Researcher: The target is a winged helix-turn-helix transcriptional regulator from Peribacillus faecalis.

Target sequence: MKDKDFADAASLFKALSDPTRVKIAYLLTIKEQCVCDVAEVAEVSTATASHHLRLLRDIGIASYRKRGKQAFYCIMDETIKQLLNLTIEEKVGEQR

Starting minibinder sequence: SAAERRQNLIFAALASLLIRRVRELSEEKFNQAMGIIVGRMSPEAGARVRRRLEEALREARAQ

Structure prediction before any mutation:
């Protein structure tokens, strides 16, 4: 393996080790989201949400779309969405 | 190819996430996720990752 391959792998593993970033990735499985909506649901600043979303895009999990002035993030790969739903989804505070 | 290598790396990272959740997931969900991950990888990379995931499941279920 080349040093570049090790750096790429380390970056990808780090990206998925942050609990907030994993939660944000899960939010993208529901629908495409603007940064403000992600920040509100994840309870972080818009700057922090933007940071996490850019990292998810850079590693290839999320895609960026601009529609007019609005920036949206989504997950295009259906198997990645399915995996996130299987591995992260949990019932929190649900009524019986 | 570079695209194949990138896809292998993405799904290997998702496998790492799955391993971290091995004690919180039912065996059924873990096996389902494992199949999906391996199915998106090249045969050689997928076989290696499957062995690692199966080992993690065994260790999580052992006392």
């Amino acid at each position: 393996m080349k040093d570049k391959d090790f750096a790429d792998a380390a970056s990808l593993f780090k990206a998925l080790s942050d609990p907030t970033r994993v939660k944000i990735a899960y939010l993208l499985t529901i629908k495409e989201q603007c940064v403000c909506d992600v920040a509100e649901v994840a309870e972080v600043s818009t700057a922090t949400a933007s940071h996490h979303l850019r990292l998810l895009r850079d590693i290839g999990i999320a895609s960026y779309r601009k529609r007019g002035k609005q920036a949206f993030y989504c997950i295009m790969d259906e198997t990645i969405k399915q995996l996130l739903n299987l591995t992260i989804e949990e019932k929190v505070g649900e009524q019986r | 190819s570079a695209a194949e290598r990138r896809q292998n790396l993405i799904f290997a990272a998702l496998a790492s996430l799955l391993i971290r959740r091995v004690r919180e997931l039912s065996e059924e969900k873990f096996n389902q996720a494992m199949g999906i991950i391996v199915g998106r990888m090249s045969p050689e990379a997928g076989a290696r990752v499957r062995r690692r995931l199966e080992e993690a499941l065994r260790e999580a279920r052992a006392q």

All structures and outcomes here are computed predictions, untested by experiment.

Say what L9M with L14H does to the binder's interaction with the target.

Modeller: The pair is predicted to loosen it. In the binder's first helix, Met9 keeps leucine's contacts with target Ala9 and Leu12, while His14 keeps target Leu16, Ile80 and Leu83 and adds Leu84. A polar ring may suit that oily patch poorly, though either replacement could be responsible. Binder Arg5 also loses its salt bridge to target Asp5. The starting design remains the parent sequence.

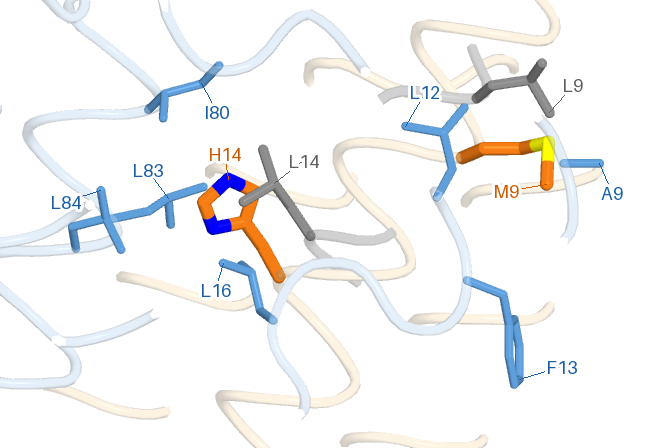
L14H and L9M near target Ala9, Leu12, Leu16, Ile80 and Leu83, with old side chains gray, new ones orange and target residues blue. The close-ups each come from a single predicted structure, whose polar contacts are dashed; only those that persist from model to model count as bonds in the text.

Researcher: Would F11W with L17E strengthen how the binder grips the target?

Modeller: No, the predicted grip is far weaker, and the variant has no reliable placement. In the parent sequence, Phe11 rests against target Ile80 and Leu83, and binder Leu17 against target Val22 and Ile88. Tryptophan may be too bulky, and glutamate would bring a charge among nonpolar side chains.

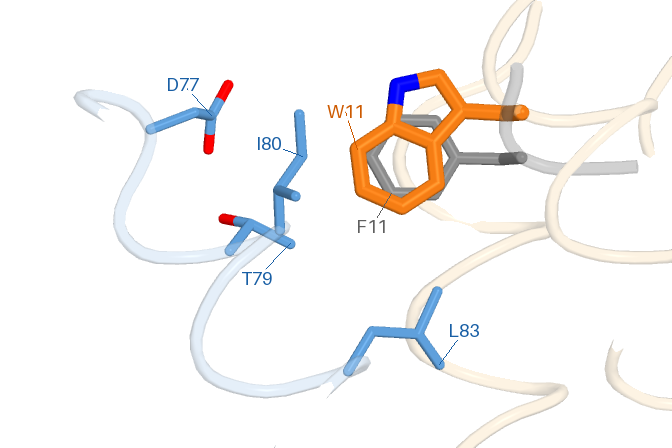
F11W beside target Asp77, Thr79, Ile80 and Leu83.

Researcher: Identify the impact of Q32R with I36L on binding strength.

Modeller: Predicted binding strength increases. In the binder's second helix, Arg32 lies against target Leu86 as glutamine did. Binder Leu36 keeps isoleucine's contacts with target Thr79 and Leu83 but drops Gln82, and binder Ile10 gains target Leu12. Leucine may fit better or favor the helix more, though this variant cannot separate the replacements. Both enter the parent sequence.

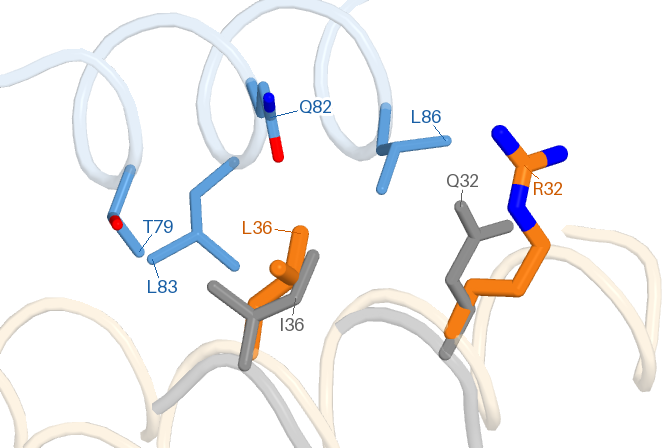
I36L and Q32R beside target Thr79, Gln82, Leu83 and Leu86.

Researcher: What does L14I with L36V do to the interaction?

Modeller: It greatly loosens the modelled interaction, leaving no dependable structure. Binder Leu14 and Leu36 meet target Leu83 from different helices. Both new side chains branch close to the backbone, and valine is shorter, so they may fail to close around that residue.

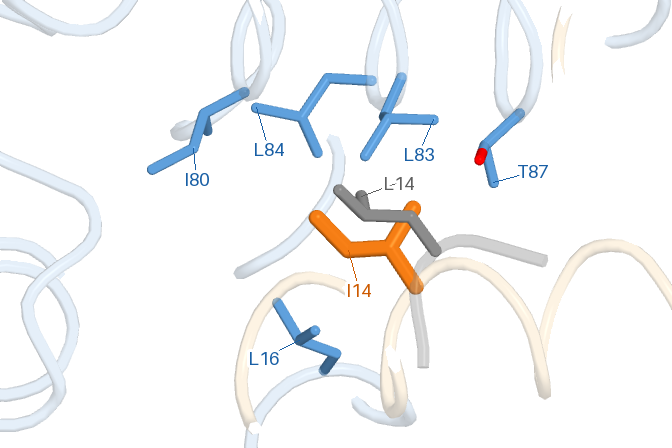
L14I among target Leu16, Ile80, Leu83, Leu84 and Thr87.

Researcher: Would S16E strengthen the grip?

Modeller: No, it is predicted to weaken it. Ser16, in the binder's first helix, sits against target Phe13, whereas glutamate only grazes the ring. A carboxylate is probably a poor neighbor for that nonpolar surface.

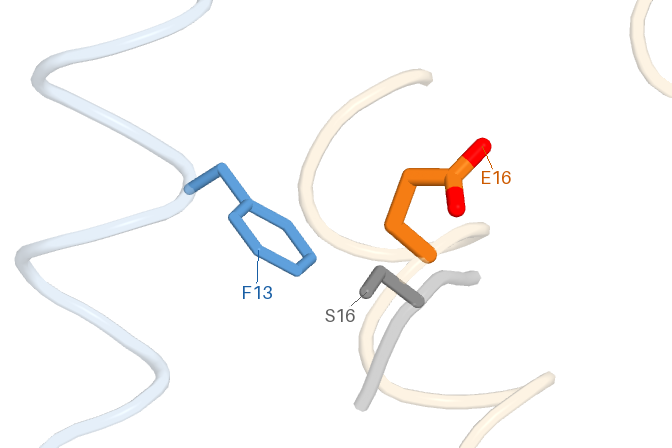
S16E beside target Phe13.

Researcher: How does R21L with R32I affect binding strength?

Modeller: Computed binding strength decreases sharply. Binder Leu21 settles against target Thr87, which arginine only brushed, and binder Ile32 retains target Leu86. Elsewhere, binder Leu17 gains target Phe13 and Leu16, but binder Leu14 loses target Leu83 and binder Leu18 loses target Thr87. Closer local packing may come at the expense of how the first helix sits.

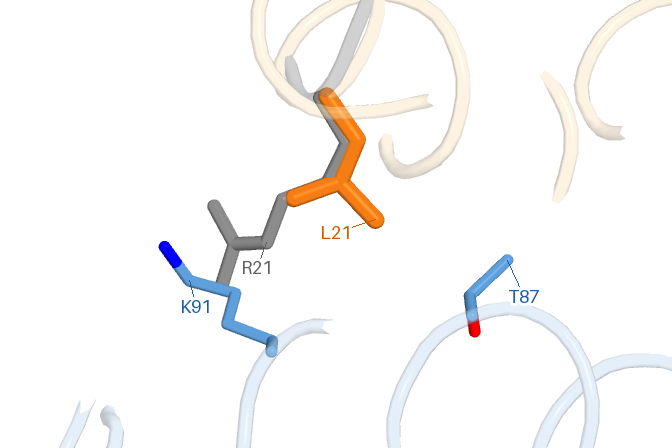
R21L near target Thr87 and Lys91, with the old binder laid onto the new pose.

Researcher: Say what A12W with R40H does to the interaction.

Modeller: It loosens the predicted interaction considerably. Binder Trp12, like alanine, hardly reaches target Phe13. In the binder's second helix, His40 preserves arginine's hydrogen bond and packing with target Thr79 but loses the salt bridge to target Asp77. Binder Phe11 also parts from target Ile80. The lost charge pair is a plausible cause, though tryptophan may contribute.

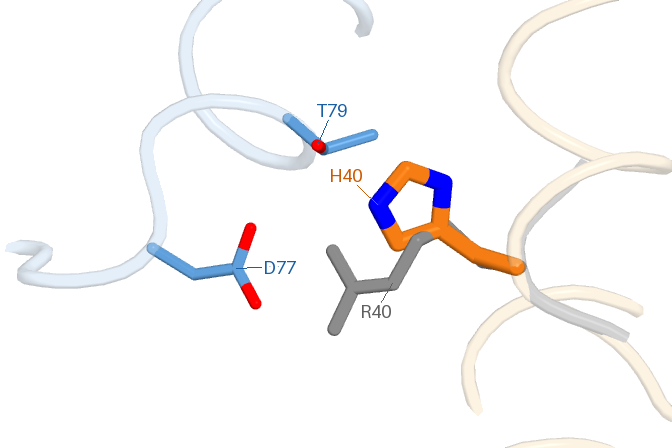
R40H beside target Asp77 and Thr79.

Researcher: Would R40E alone strengthen the grip?

Modeller: No, the expected grip is far weaker, with no trustworthy bound arrangement. Glutamate would put a negative charge near target Asp77, where arginine supplied a positive one. This single replacement shows that the predictions depend on binder Arg40, probably through both charge and reach.

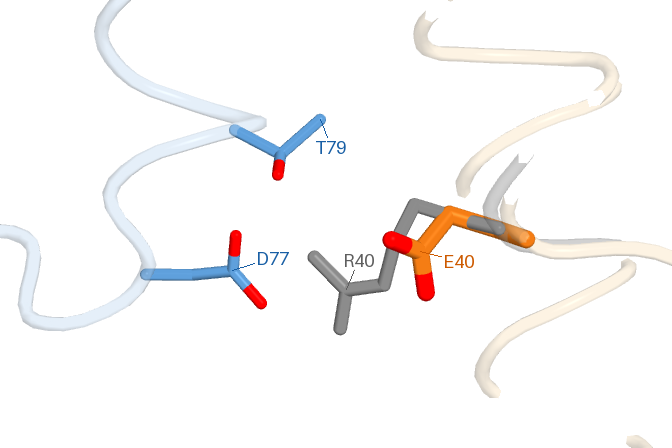
R40E near target Asp77 and Thr79, with the variant laid onto the earlier design's pose.

Researcher: Identify the impact of L25Q on binding strength.

Modeller: Predicted strength falls steeply, and the binder's position becomes uncertain. Leu25 sits in the loop between the binder's helices and leans on target Thr87. Polar glutamine may be unable to supply that packing or to hold the turn in shape.

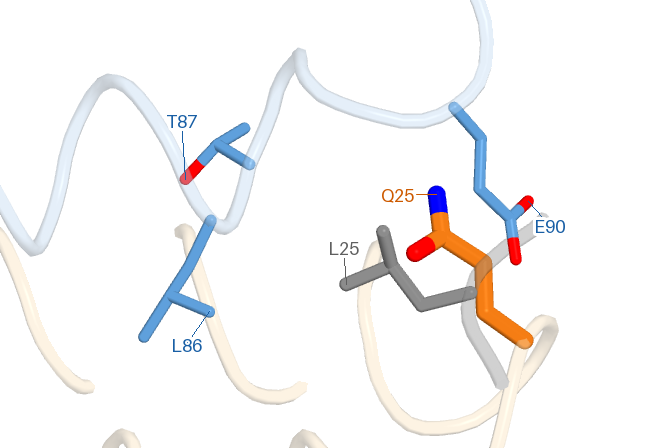
L25Q near target Leu86, Thr87 and Glu90.

Researcher: What does R6Y do to the interaction?

Modeller: The modelled interaction becomes much looser, without a clear docking position. Arg6, early in the binder's first helix, forms a salt bridge with target Asp8 and hydrogen bonds to the backbone of target Asp58 and Ile59. Tyrosine lacks the charge and probably cannot reproduce that network with its hydroxyl.

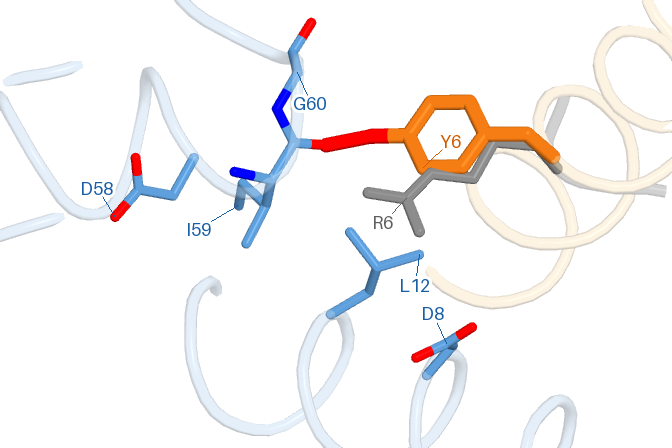
R6Y near target Asp8, Leu12, Asp58, Ile59 and Gly60.

Researcher: Would L9Y with L14V give a stronger grip?

Modeller: No, a much weaker one is predicted, and the new contacts cannot be read reliably. Binder Leu9 lies against target Ala9 and Leu12, where tyrosine may be crowded. Valine at binder position 14 may leave a gap beside target Leu16, Ile80 and Leu83.

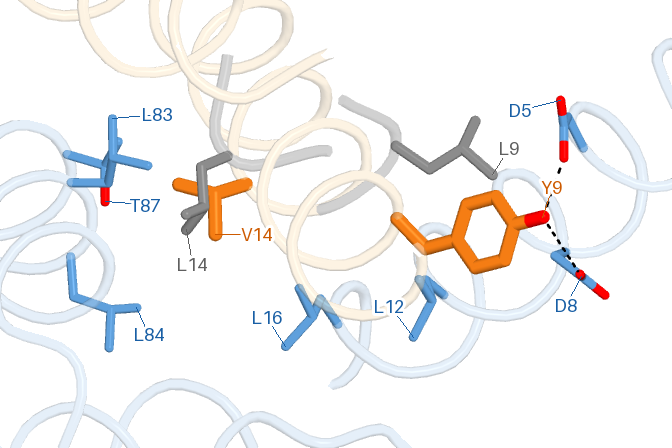
L9Y and L14V near target Asp8, Leu12, Leu16 and Leu83.

Researcher: What is the impact of R21F with A33Q on binding strength?

Modeller: It decreases greatly in the prediction, and no convincing complex emerges. Binder Ala33 sits against target Leu86, perhaps with too little room for glutamine. Binder Arg21 only skims target Thr87, so its contacts say little about what phenylalanine does.

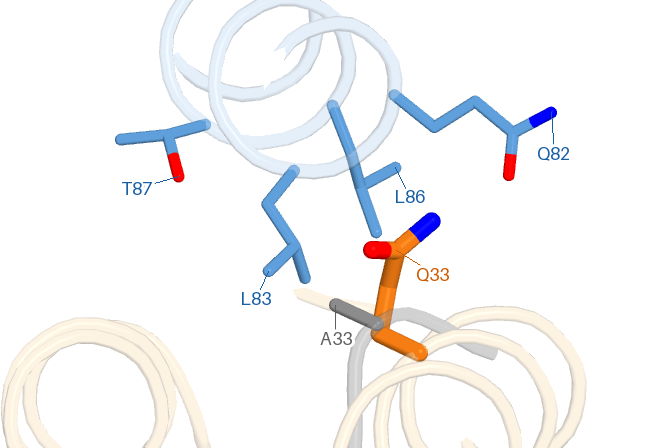
A33Q near target Gln82, Leu83, Leu86 and Thr87.

Researcher: Say what L36T with R40F does to the interaction.

Modeller: It is expected to loosen it severely, leaving the binding geometry unresolved. Threonine offers target Thr79 and Leu83 less nonpolar surface than leucine. Phenylalanine can form neither arginine's salt bridge to target Asp77 nor its hydrogen bond to target Thr79. Either loss could matter.

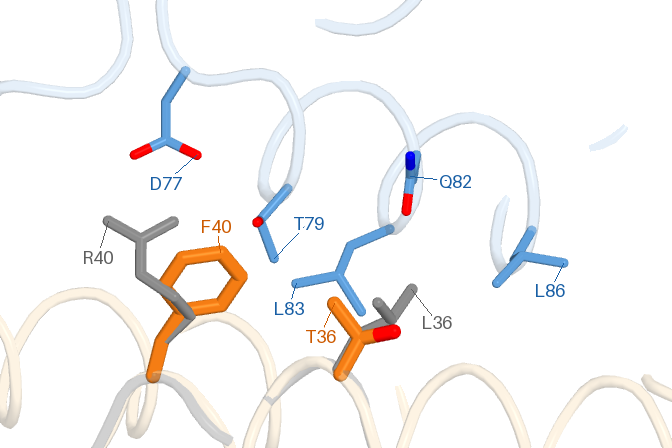
L36T and R40F near target Asp77, Thr79 and Leu83, with the variant laid onto the earlier design's pose.

Researcher: Would N8D with K29R strengthen the grip?

Modeller: Yes, the pair strengthens predicted binding. Lys29, in the binder's second helix, rests on target Leu86. Arginine keeps that contact and adds hydrogen bonds to the backbone of target Asn85 and Leu86, a role that suits its broad guanidinium group. Binder position 8 makes no lasting target contact before or after, and binder Ile10 loses target Leu12. The new bonds are a plausible explanation, but Asp8 could help indirectly. Both replacements join the parent sequence.

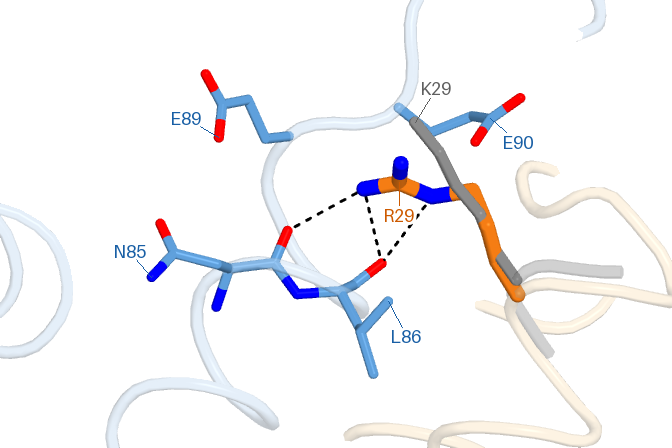
K29R near target Asn85, Leu86, Glu89 and Glu90.

Researcher: Identify the impact of S16T on binding strength.

Modeller: Computed binding strength decreases. In the current parent sequence, Ser16 makes only glancing contact with target Phe13, and threonine meets it more fully, so the contacts do not explain the loss. Threonine's branching may be awkward in this helix.

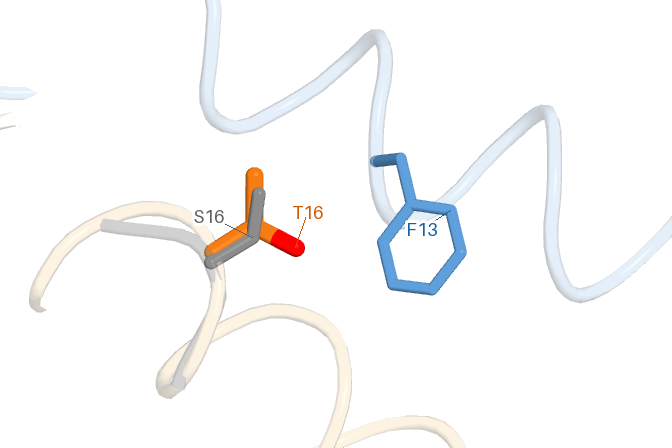
S16T beside target Phe13.

Researcher: What does F11L with L36Y do to the interaction?

Modeller: The predicted interaction is far looser, with no well-defined placement. Binder Phe11 covers target Thr79, Ile80 and Leu83, and binder Leu36 shares Thr79 and Leu83. Shrinking one side chain while enlarging the other may spoil their joint fit.

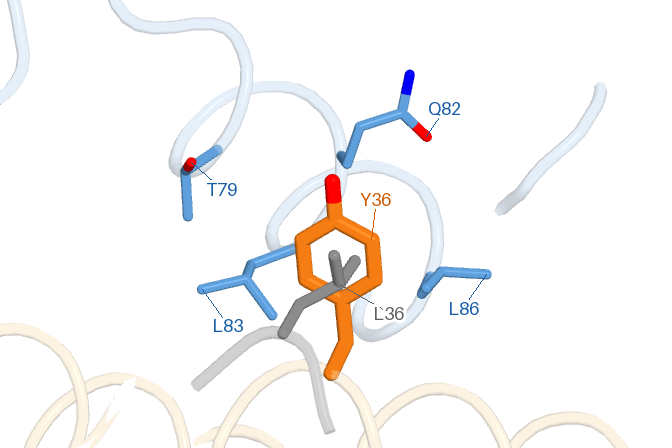
L36Y near target Thr79, Gln82, Leu83 and Leu86.

Researcher: Would L14F strengthen the grip?

Modeller: Yes, it strengthens modelled binding and is carried into the parent sequence. Binder Phe14 keeps leucine's contacts with target Leu16, Ile80 and Leu83 and extends to Leu84. Histidine also reaches target Leu84, in a paired variant that fares worse, so the benefit probably comes from filling this space with a larger, wholly nonpolar side chain.

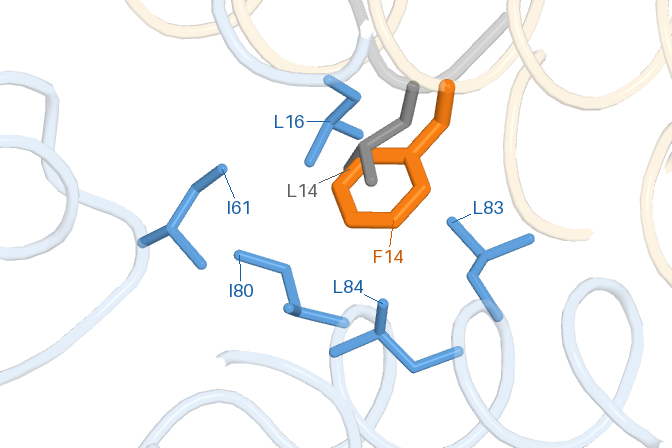
L14F among target Leu16, Ile61, Ile80, Leu83 and Leu84.

Researcher: Identify the impact of R32Q on binding strength.

Modeller: Predicted strength is essentially unaffected, and the parent sequence keeps Arg32. Either side chain lies against target Leu86, so the charge seems dispensable. This suggests that I36L supplied the earlier gain, although the binder has since changed elsewhere.

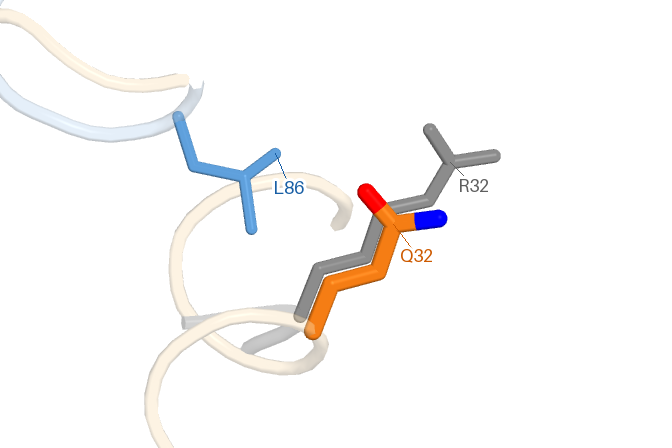
R32Q beside target Leu86.

Researcher: Which design is best overall?

Modeller: The one carrying N8D, L14F, K29R, Q32R and I36L. It is predicted to bind far better than the start, with a confidently modelled interface.

Final sequence: SAAERRQDLIFAAFASLLIRRVRELSEERFNRAMGLIVGRMSPEAGARVRRRLEEALREARAQ

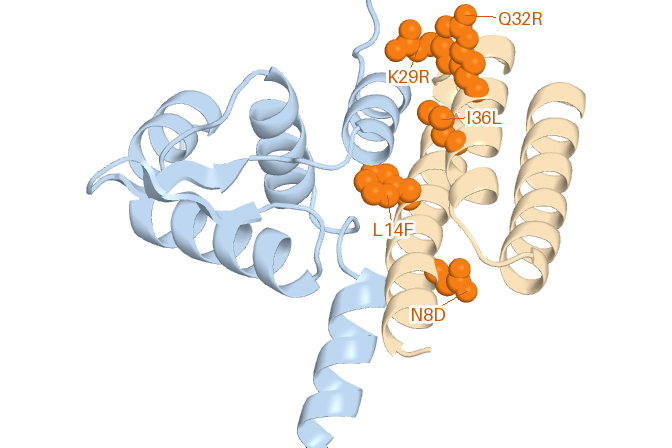
The whole final complex, with the target pale blue, the binder pale orange and side chains that differ from the start as orange spheres.

Researcher: What does this target want from a binder?

Modeller: The predictions favor a closely fitted nonpolar center. Binder Phe14 fills the patch formed by target Leu16, Ile80, Leu83 and Leu84, while binder Phe11, Leu36 and Ile37 gather around target Leu83. Binder Leu17 and Leu25 cover target Thr87, and the binder's small Ala33 fits against target Leu86.

Around that center, they favor arginines with specific partners. Binder Arg6 bonds to the target backbone at Asp58 and Ile59, and binder Arg40 pairs with target Asp77 and Thr79. Binder Arg29 bonds to the target backbone at Asn85 and Leu86 and, in the final design, forms a salt bridge with target Glu89. Binder position 32 accepts arginine or glutamine.

The predictions disfavor tyrosine at binder position 6, glutamate or threonine at 16, glutamine at 25 and a reversed charge at 40. With less certainty, because those replacements come in pairs, they also argue against putting polar or shorter side chains in the center or adding bulk at positions 9, 11, 33 and 36.